Designing a minibinder against a tautomerase cis-CaaD-like protein

The surface this binder covers is made of helices and neighbouring loops, where positively charged side chains lie among aromatic and aliphatic ones. It belongs to a tautomerase cis-CaaD-like domain-containing protein from the fungal group leotiomyceta.

Target sequence: MPTWDIKHSPNTITAAEKEQLAKSITSLYVSRGLPAFYVQIHFSEDIPGTAFVGGEPHANFAAVTIYHVARAFKSDEAKRRFLASVDEILNPVFEPKGMDWEYFIAEASRDLWKMNGLVPPEPGSEGEKKWAEVNKAVKL

Starting binder, 75 residues: HLITDEELFRQTLSDFEYPDPDAESIEGTPQARRIRAVLAAGPNSGEQVAGLSRDERMAVDFVRREARRINAAAQ

Predicted starting complex, target first:
């Protein structure tokens, strides 16, 4: 349900960094009560010569798209706190390499969301606890 | 004022809307209560930490790191 698409220039994020990012991003949501397996992260490298920023080729960029389904922020202050936490996860990877980087968060309706063909249980429900325990979307 | 691990955890849990008004709040879940108990006892609560699931352990570790980061920036 949180889905992070991390598209980046070739050879700018190492395998070790990807593992650390995956753990840190997962902890971000698990600390907010989400089952760990709800968090999906996909890394992809640009094919060389196919990325442009401002109409110019760019070889040192990361474009991060974040989708949140069924979980809206409670307030503008909650948004600011969350973005600060995202910055603290991403900045140590991107800033030392002199990368330009951007992310945004898009929100989607709970009513248009399924996992393994199943309608997901309500937040905090016994069904969600079961899914968290088995770490997978299963029939309840 | 420095933020405690518990204060940060409560803040973190409140970041998202909870849409079911009749459900127990997310703070009242067994998971949140276990995490809160470990955070309240502090880093020398080995017995409390031993009772956590993997996800709960991830949450505790995140909150501790984040609270230290926030407090260091306030210096």
């Amino acid at each position: 349900m949180p889905t992070w698409d991390i598209k980046h220039s070739p050879n700018t994020i190492t395998a070790a960094e990807k593992e650390q990012l995956a753990k840190s991003i997962t902890s971000l949501y698990v600390s907010r009560g989400l089952p760990a397996f709800y968090v999906q992260i996909h890394f992809s490298e640009d094919i060389p010569g196919t990325a442009f920023v401002g109409g110019e080729p760019h070889a040192n960029f990361a474009a991060v798209t974040i989708y949140h389904v069924a979980r809206a922020f409670k307030s503008d202050e909650a948004k600011r706190r969350f973005l600060a936490s995202v910055d603290e996860i991403l900045n140590p990877v991107f800033e030392p390499k002199g990368m330009d980087w951007e992310y945004f968060i898009a929100e989607a309706s709970r009513d248009l969301w399924k996992m393994n063909g199943l309608v997901p249980p309500e937040p905090g429900s016994e069904g969600e606890k079961k899914w968290a325990e088995v770490n997978k979307a299963v029939k309840l | 004022h420095l933020i405690t691990d518990e204060e940060l955890f409560r803040q973190t849990l409140s970041d998202f809307e909870y849409p079911d008004p009749d459900a127990e709040s997310i703070e009242g879940t067994p998971q949140a209560r276990r995490i809160r108990a470990v955070l309240a006892a502090g880093p020398n609560s080995g017995e409390q930490v031993a009772g956590l699931s993997r996800d709960e352990r991830m949450a505790v570790d995140f909150v501790r790191r984040e609270a230290r980061r926030i407090n260091a920036a306030a210096q």

Every structure and change in binding described here is predicted by computation, not measured. At the start, the binder meets the target through its first helix, the following loop and its third helix. Each design adds mutations to the parent, the best binder so far.

1. What happens on changing serine 14 to tryptophan, in the first helix, and aspartate 15 to methionine, in the loop? Predicted affinity falls sharply. In the parent, Ser14 only grazes target Lys74, while Asp15 forms salt bridges with target Arg32 and Arg81. The model cannot place this design reliably. Losing the negative charge is a plausible cause, though the bulky tryptophan may contribute.

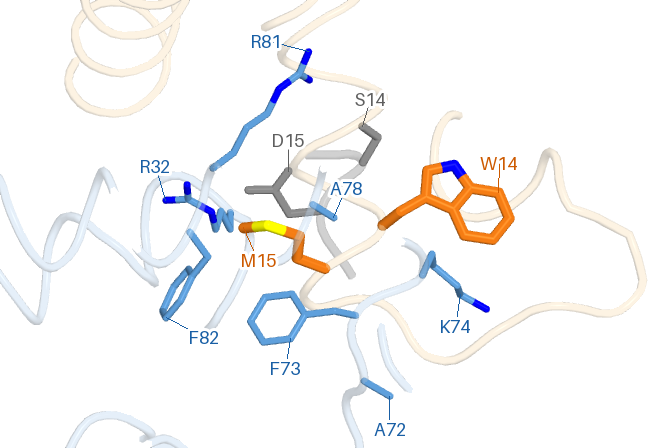
Serine 14 to tryptophan and aspartate 15 to methionine, with old side chains gray, new ones orange, and target residues, including Arg32, Lys74 and Arg81, blue. Here and below, any dashes link polar atoms that lie close in one sampled model; only those that persist from model to model count as bonds in the text.

2. What about aspartate 15 to leucine alone? This design is far less likely to bind, by the model, and has no dependable placement. Besides its salt bridges, Asp15 rests against target Ala78 and shares a backbone hydrogen bond with target Lys74. Leucine is roughly similar in shape but uncharged, which suggests that the arginines need a carboxylate partner.

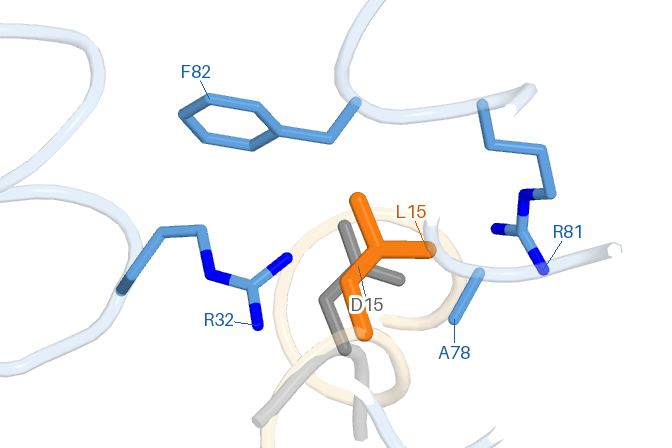
Aspartate 15 to leucine, among target Arg32, Ala78, Arg81 and Phe82.

3. How does glutamine 11 to glutamate, in the first helix, fare? Predicted affinity falls. Gln11 lies against target Arg81, and Glu11 turns that contact into a salt bridge, so the contacts do not explain the loss. Perhaps a second carboxylate, beside an arginine already paired with binder Asp15, fails to repay the cost of shedding water.

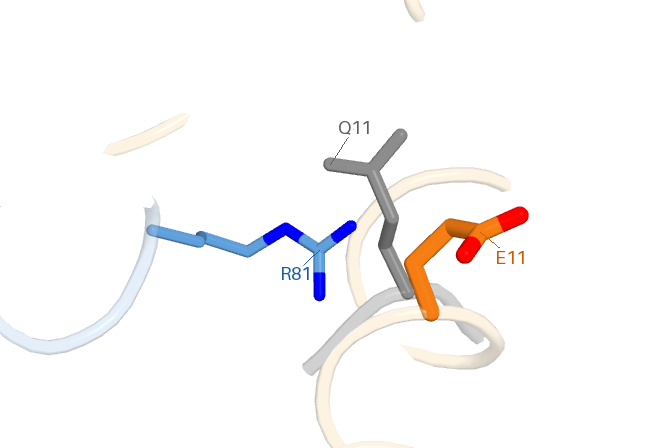
Glutamine 11 to glutamate, beside target Arg81.

4. What if aspartate 15 to tyrosine comes with aspartate 55 to valine, in the third helix? The model finds binding much less likely. Tyrosine lacks the charge behind Asp15's salt bridges, and valine's side chain cannot reproduce Asp55's hydrogen bond to the backbone of target Ala36. No trustworthy complex emerges, and the two effects cannot be separated.

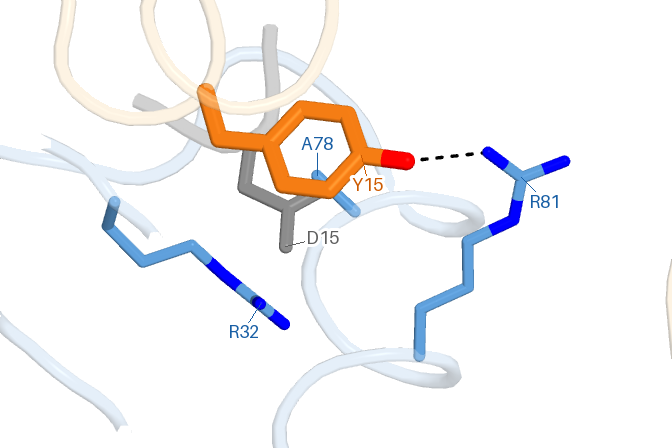
Aspartate 15 to tyrosine, with target Arg32, Ala78 and Arg81.

5. What follows from glutamine 11 to leucine together with threonine 12 to leucine? Predicted affinity rises, and this design becomes the parent. Both first-helix positions keep their partners: 11 lies against target Arg81, and 12 against target Ser31 and Arg32. Arginine has a hydrocarbon stalk beneath its charged tip, which leucine may cover better than a polar residue does. Either mutation, or both, could be responsible.

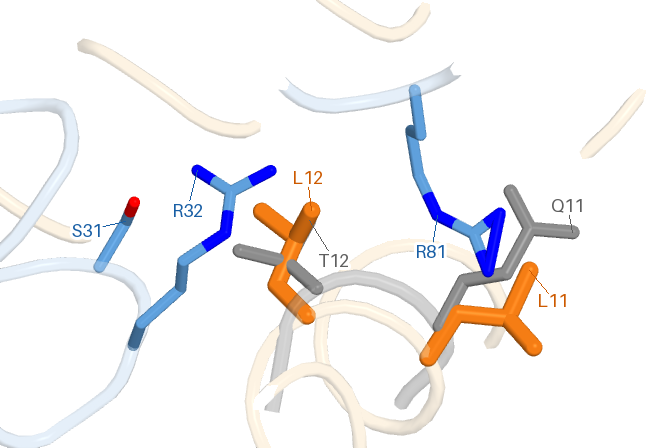
Glutamine 11 to leucine and threonine 12 to leucine, by target Ser31, Arg32 and Arg81.

6. Does glycine 46 to alanine make a difference? Predicted affinity holds about level, and the parent keeps its glycine. Neither residue makes lasting contact with the target, and this loop apparently accommodates a methyl group without benefit or cost.

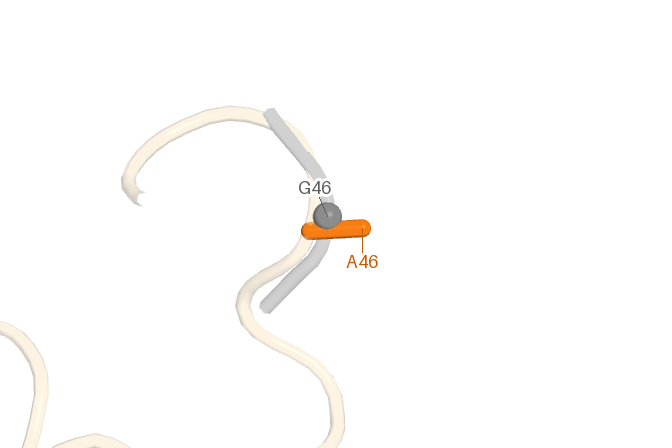
Glycine 46 to alanine, with no target residue near enough to draw.

7. How does aspartate 15 to tyrosine do alongside arginine 69 to glycine? Predicted affinity drops steeply, and the binder's position becomes uncertain. The carboxylate that pairs with target Arg32 and Arg81 is gone again. Glycine also removes the side chain lying against target Glu88 and may loosen the third helix, though the loss of Asp15 could be enough by itself.

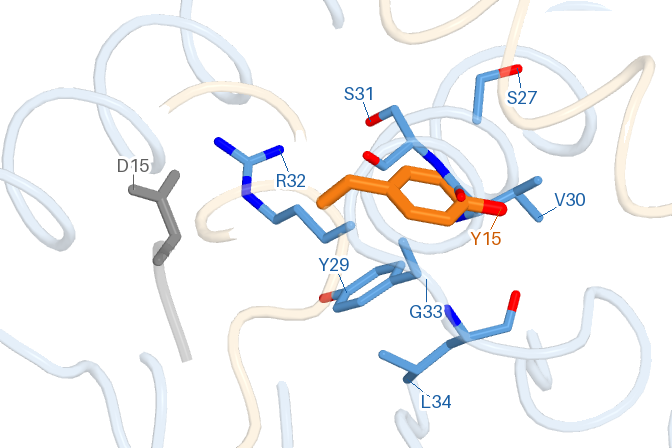
Aspartate 15 to tyrosine, laid onto the parent's pose, near target Tyr29, Ser31, Arg32 and Leu34.

8. What does leucine 8 to methionine do in the first helix? It makes the design less likely to bind, by the model. Leu8 has no persistent target contact, and Met8 merely brushes target Arg81. That explains little; leucine may simply support the binder's own fold better.

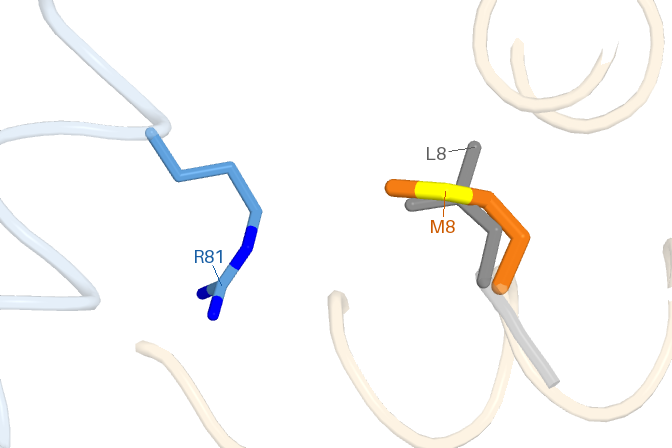
Leucine 8 to methionine, near target Arg81.

9. And valine 60 to alanine, in the third helix? Predicted affinity rises, so Ala60 joins Leu11 and Leu12 in the parent. Position 60 makes no steady target contact before or after, but the interface shifts elsewhere. Binder Phe9 now meets target Ser31, binder Pro30 meets target Lys129, and binder Gln31 hydrogen-bonds to the backbone of target Leu34. Meanwhile, binder Asp55 loses its hydrogen bond to target Ala36, and binder Met58 leaves target Thr26. Alanine, smaller and better suited to helices, may let the binder settle differently.

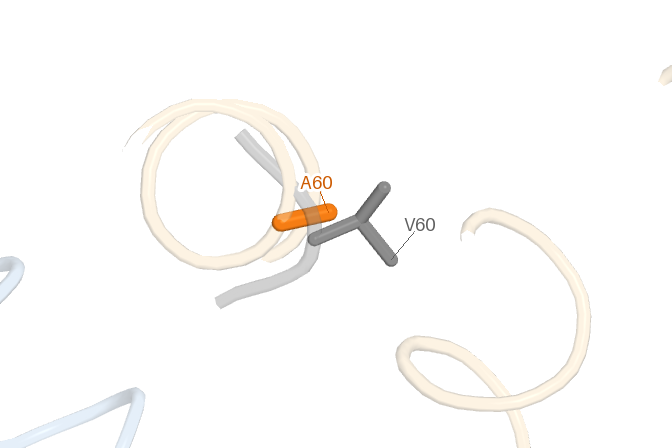
Valine 60 to alanine, with no target residue within drawing range.

10. What comes of valine 63 to tyrosine, a turn further along? Binding becomes far less likely, by the model, which finds no convincing arrangement for the pair. Val63 only just reaches target Ser31. A large aromatic ring there may crowd either the target or the binder's own helices.

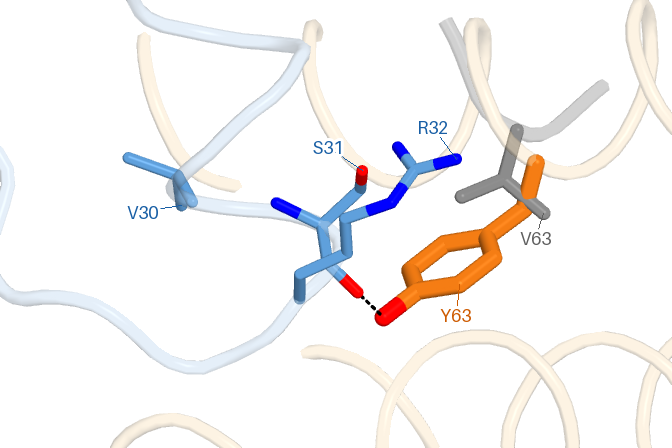
Valine 63 to tyrosine, near target Val30, Ser31 and Arg32.

11. How does the third helix take aspartate 55 to lysine with alanine 59 to serine? Predicted affinity falls a long way. Lys55 still rests on target Ala36 despite the reversed charge. Ala59 fits against target Val30 and Ser31, whereas Ser59 keeps only Val30. A hydroxyl beside that nonpolar side chain may be costly, but so may the charge reversal.

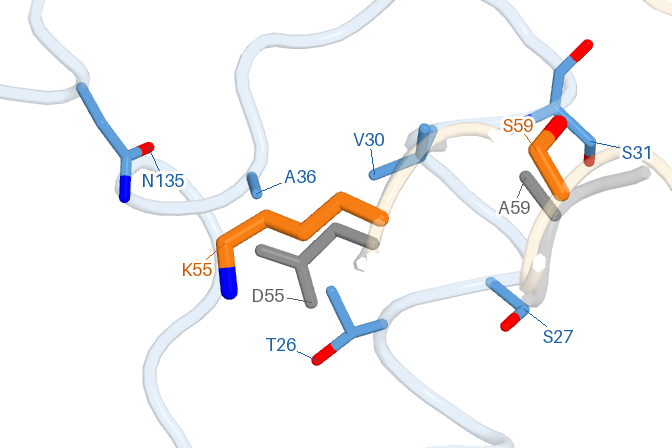
Aspartate 55 to lysine and alanine 59 to serine, with target Val30, Ser31 and Ala36.

12. What is the effect of leucine 8 to aspartate plus serine 14 to tyrosine? The predicted loss of affinity is large. Asp8 gives up the faint contact Leu8 now has with target Arg81, and Tyr14, like serine, only skims target Lys74. Binder Leu13 leaves target Arg32, although binder Arg69 gains a salt bridge with target Glu88. Aspartate, a poor helix former, may unsettle the first helix, but neither mutation is isolated.

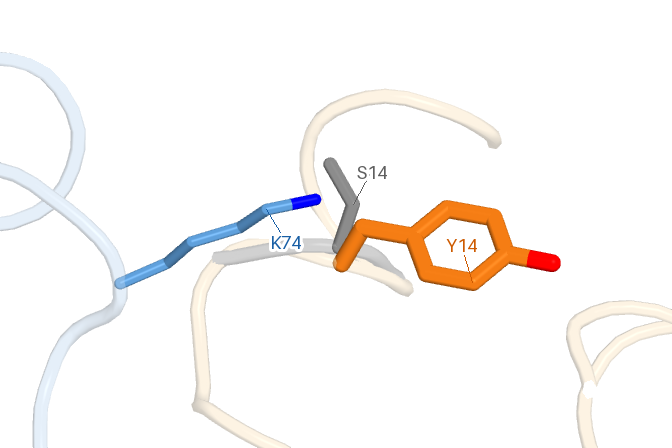
Serine 14 to tyrosine, beside target Lys74.

13. What about proline 30 to asparagine, in the second helix? By the model, this design is less likely to bind. Pro30 leans on target Lys129, while Asn30 finds no stable partner, and the salt bridge from binder Arg34 to target Glu133 disappears too. Proline's rigid ring may help hold this helix in position.

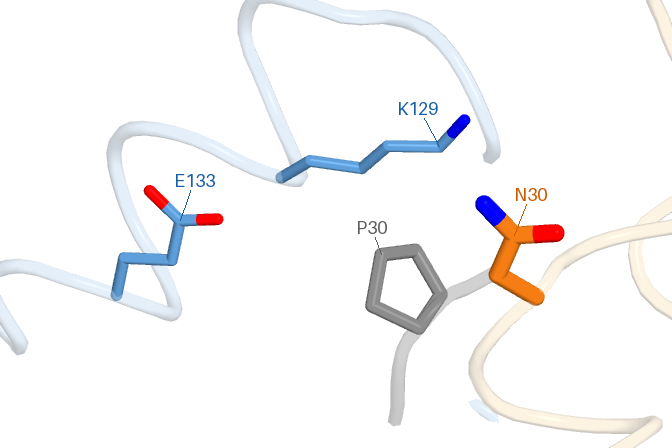
Proline 30 to asparagine, with target Lys129 and Glu133.

14. Where does alanine 59 to leucine lead? To a steep fall in predicted affinity. Leu59 touches the same target residues, Val30 and Ser31. However, binder Thr29 and Pro30 lose target Lys129, and binder Gln31 loses its hydrogen bond to target Leu34, even as binder Asp15 adds contact with target Arg32. The larger side chain may act as a wedge, lifting the second helix away.

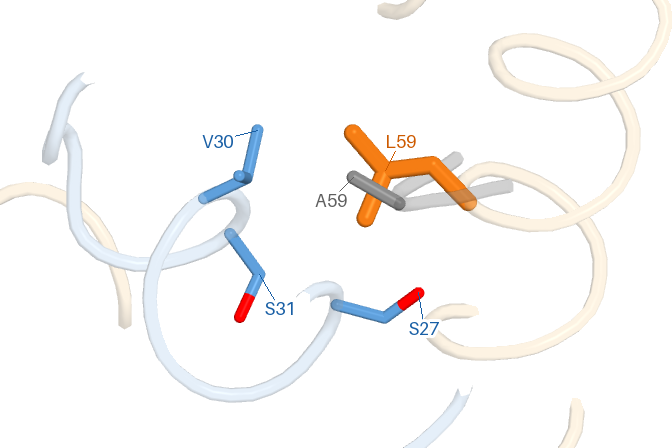
Alanine 59 to leucine, by target Ser27, Val30 and Ser31.

15. What happens with glutamine 31 to valine and arginine 34 to histidine, both in the second helix? The design is much less likely to bind, by the model. Val31 loses the hydrogen bond to target Leu34 and only grazes target Val30 and Gly33. His34 loses the salt bridge to target Glu133. Binder Ile35 gains contact with target Val30, apparently too little compensation. Long polar side chains seem useful here, though their separate contributions are unknown.

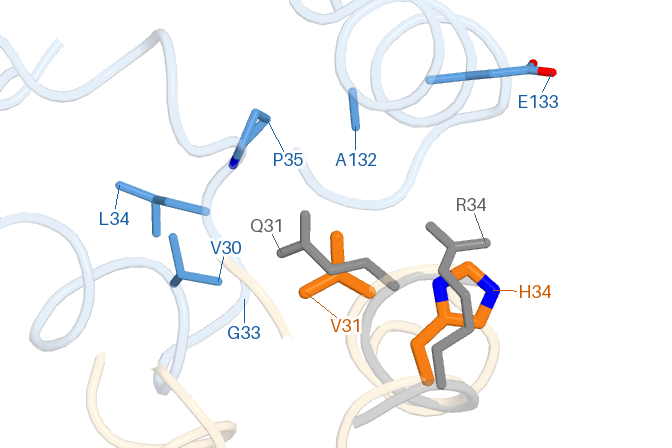
Glutamine 31 to valine and arginine 34 to histidine, near target Val30, Gly33, Leu34 and Glu133.

16. How do leucine 8 to lysine and glutamate 17 to serine fare together? Predicted affinity falls markedly. Lys8, like leucine, hardly reaches target Arg81, and binder Leu12 loses the contact it now has with that arginine. In the loop, Ser17 keeps the backbone hydrogen bond to target Ala72 but no longer lies against target Lys74. Both mutations make the binder more positive near positive target residues, a possible source of the loss.

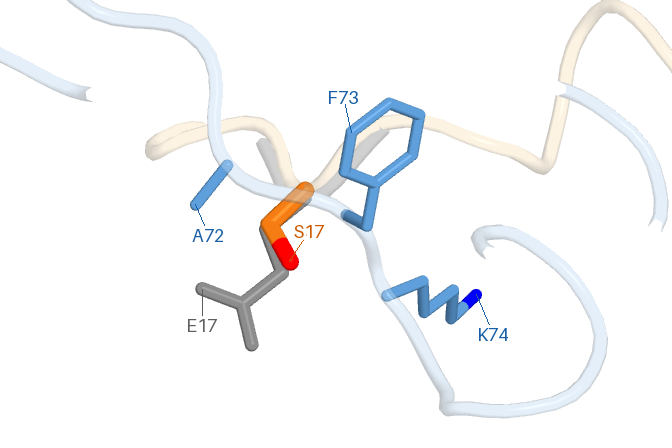
Glutamate 17 to serine, beside target Ala72, Phe73 and Lys74.

17. What if proline 30 to asparagine is paired with phenylalanine 62 to glutamate, in the third helix? Predicted affinity falls. Asn30 trades target Lys129 for a hydrogen bond to target Glu133. Glu62 keeps contact with target Ser27 and Leu28, loses Ser31 and hydrogen-bonds to Ser85. Binder Glu66 also gains a salt bridge with target Arg32, while binder Leu12 leaves target Arg81. The new polar contacts bring no net gain, but since Asn30 alone is unfavorable, Glu62's part is unclear.

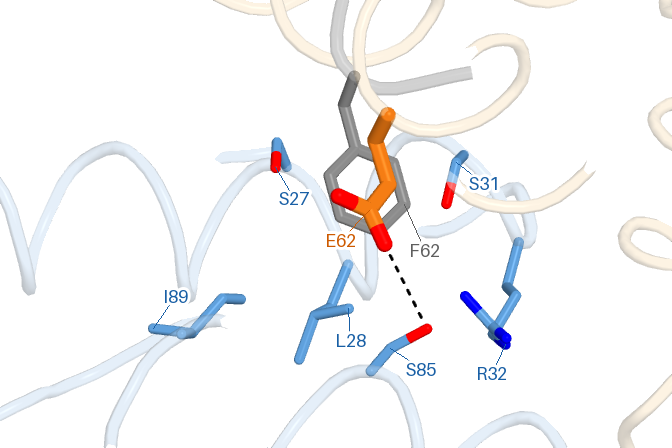
Phenylalanine 62 to glutamate, among target Ser27, Leu28, Ser31 and Ser85.

18. What results from aspartate 15 to tryptophan with phenylalanine 16 to leucine? The model rates binding far less likely and offers no reliable complex. In the parent, Phe16 nestles among target Tyr29, Arg32, Leu34, His68, Arg71 and Phe73. Leucine may fill that pocket less well, but the simultaneous loss of Asp15 masks its effect.

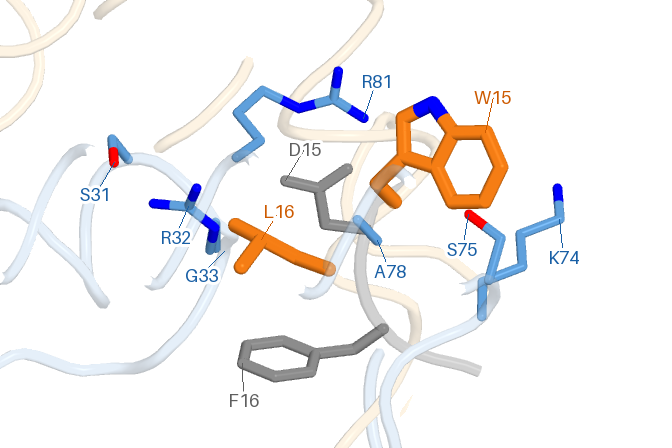
Aspartate 15 to tryptophan and phenylalanine 16 to leucine, laid onto the parent's pose, near target Arg32, Lys74 and Arg81.

19. What do proline 30 to arginine and methionine 58 to aspartate do? Predicted affinity is essentially unchanged, and the parent stays. Arg30 exchanges contact with target Lys129 for a salt bridge to target Glu133. In the third helix, Asp58 leaves target Lys23 and makes a backbone hydrogen bond with target Ser27, while binder Ala59 loses target Ser31. Gains and losses may cancel.

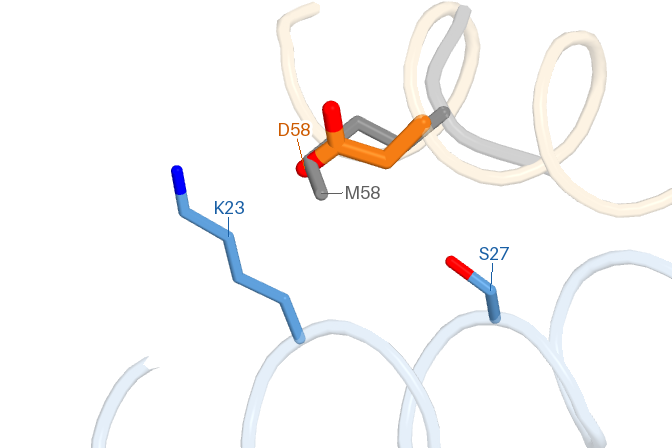
Methionine 58 to aspartate, with target Lys23 and Ser27.

The best design is the ninth, carrying glutamine 11 to leucine, threonine 12 to leucine and valine 60 to alanine. By the model, it is far more likely to bind than the starting binder, and its interface is predicted with confidence.

Final sequence: HLITDEELFRLLLSDFEYPDPDAESIEGTPQARRIRAVLAAGPNSGEQVAGLSRDERMAADFVRREARRINAAAQ

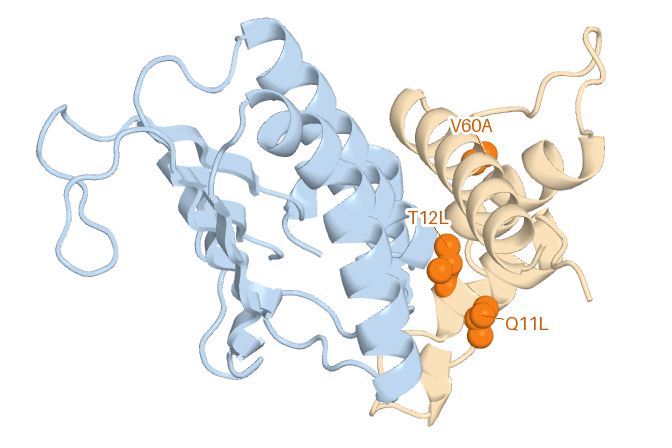
The whole final complex, with the target pale blue, the binder pale orange and the side chains that differ from the start as orange spheres.

So what does this target want from a binder? The predictions most consistently favor aspartate at 15, paired with target Arg32 and Arg81. Beside it, binder Phe16 fills a partly aromatic pocket and binder Glu17 bonds to the target backbone, though neither is tested alone. The leucine pair at 11 and 12 is favored against the same arginines. In the binder's second helix, Pro30, Gln31 and Arg34 supply a rigid contact, a hydrogen bond and a salt bridge. In the third, the predictions favor small alanines at 59 and 60, with Phe62 lying against a target helix.

They disfavor uncharged, bulkier replacements at 15, large side chains at 59 or 63, glutamate at 11 and asparagine at 30, and every design that replaces Leu8 fares worse. An added salt bridge does not guarantee higher predicted affinity, and a residue with no steady target contact can still change how the binder sits.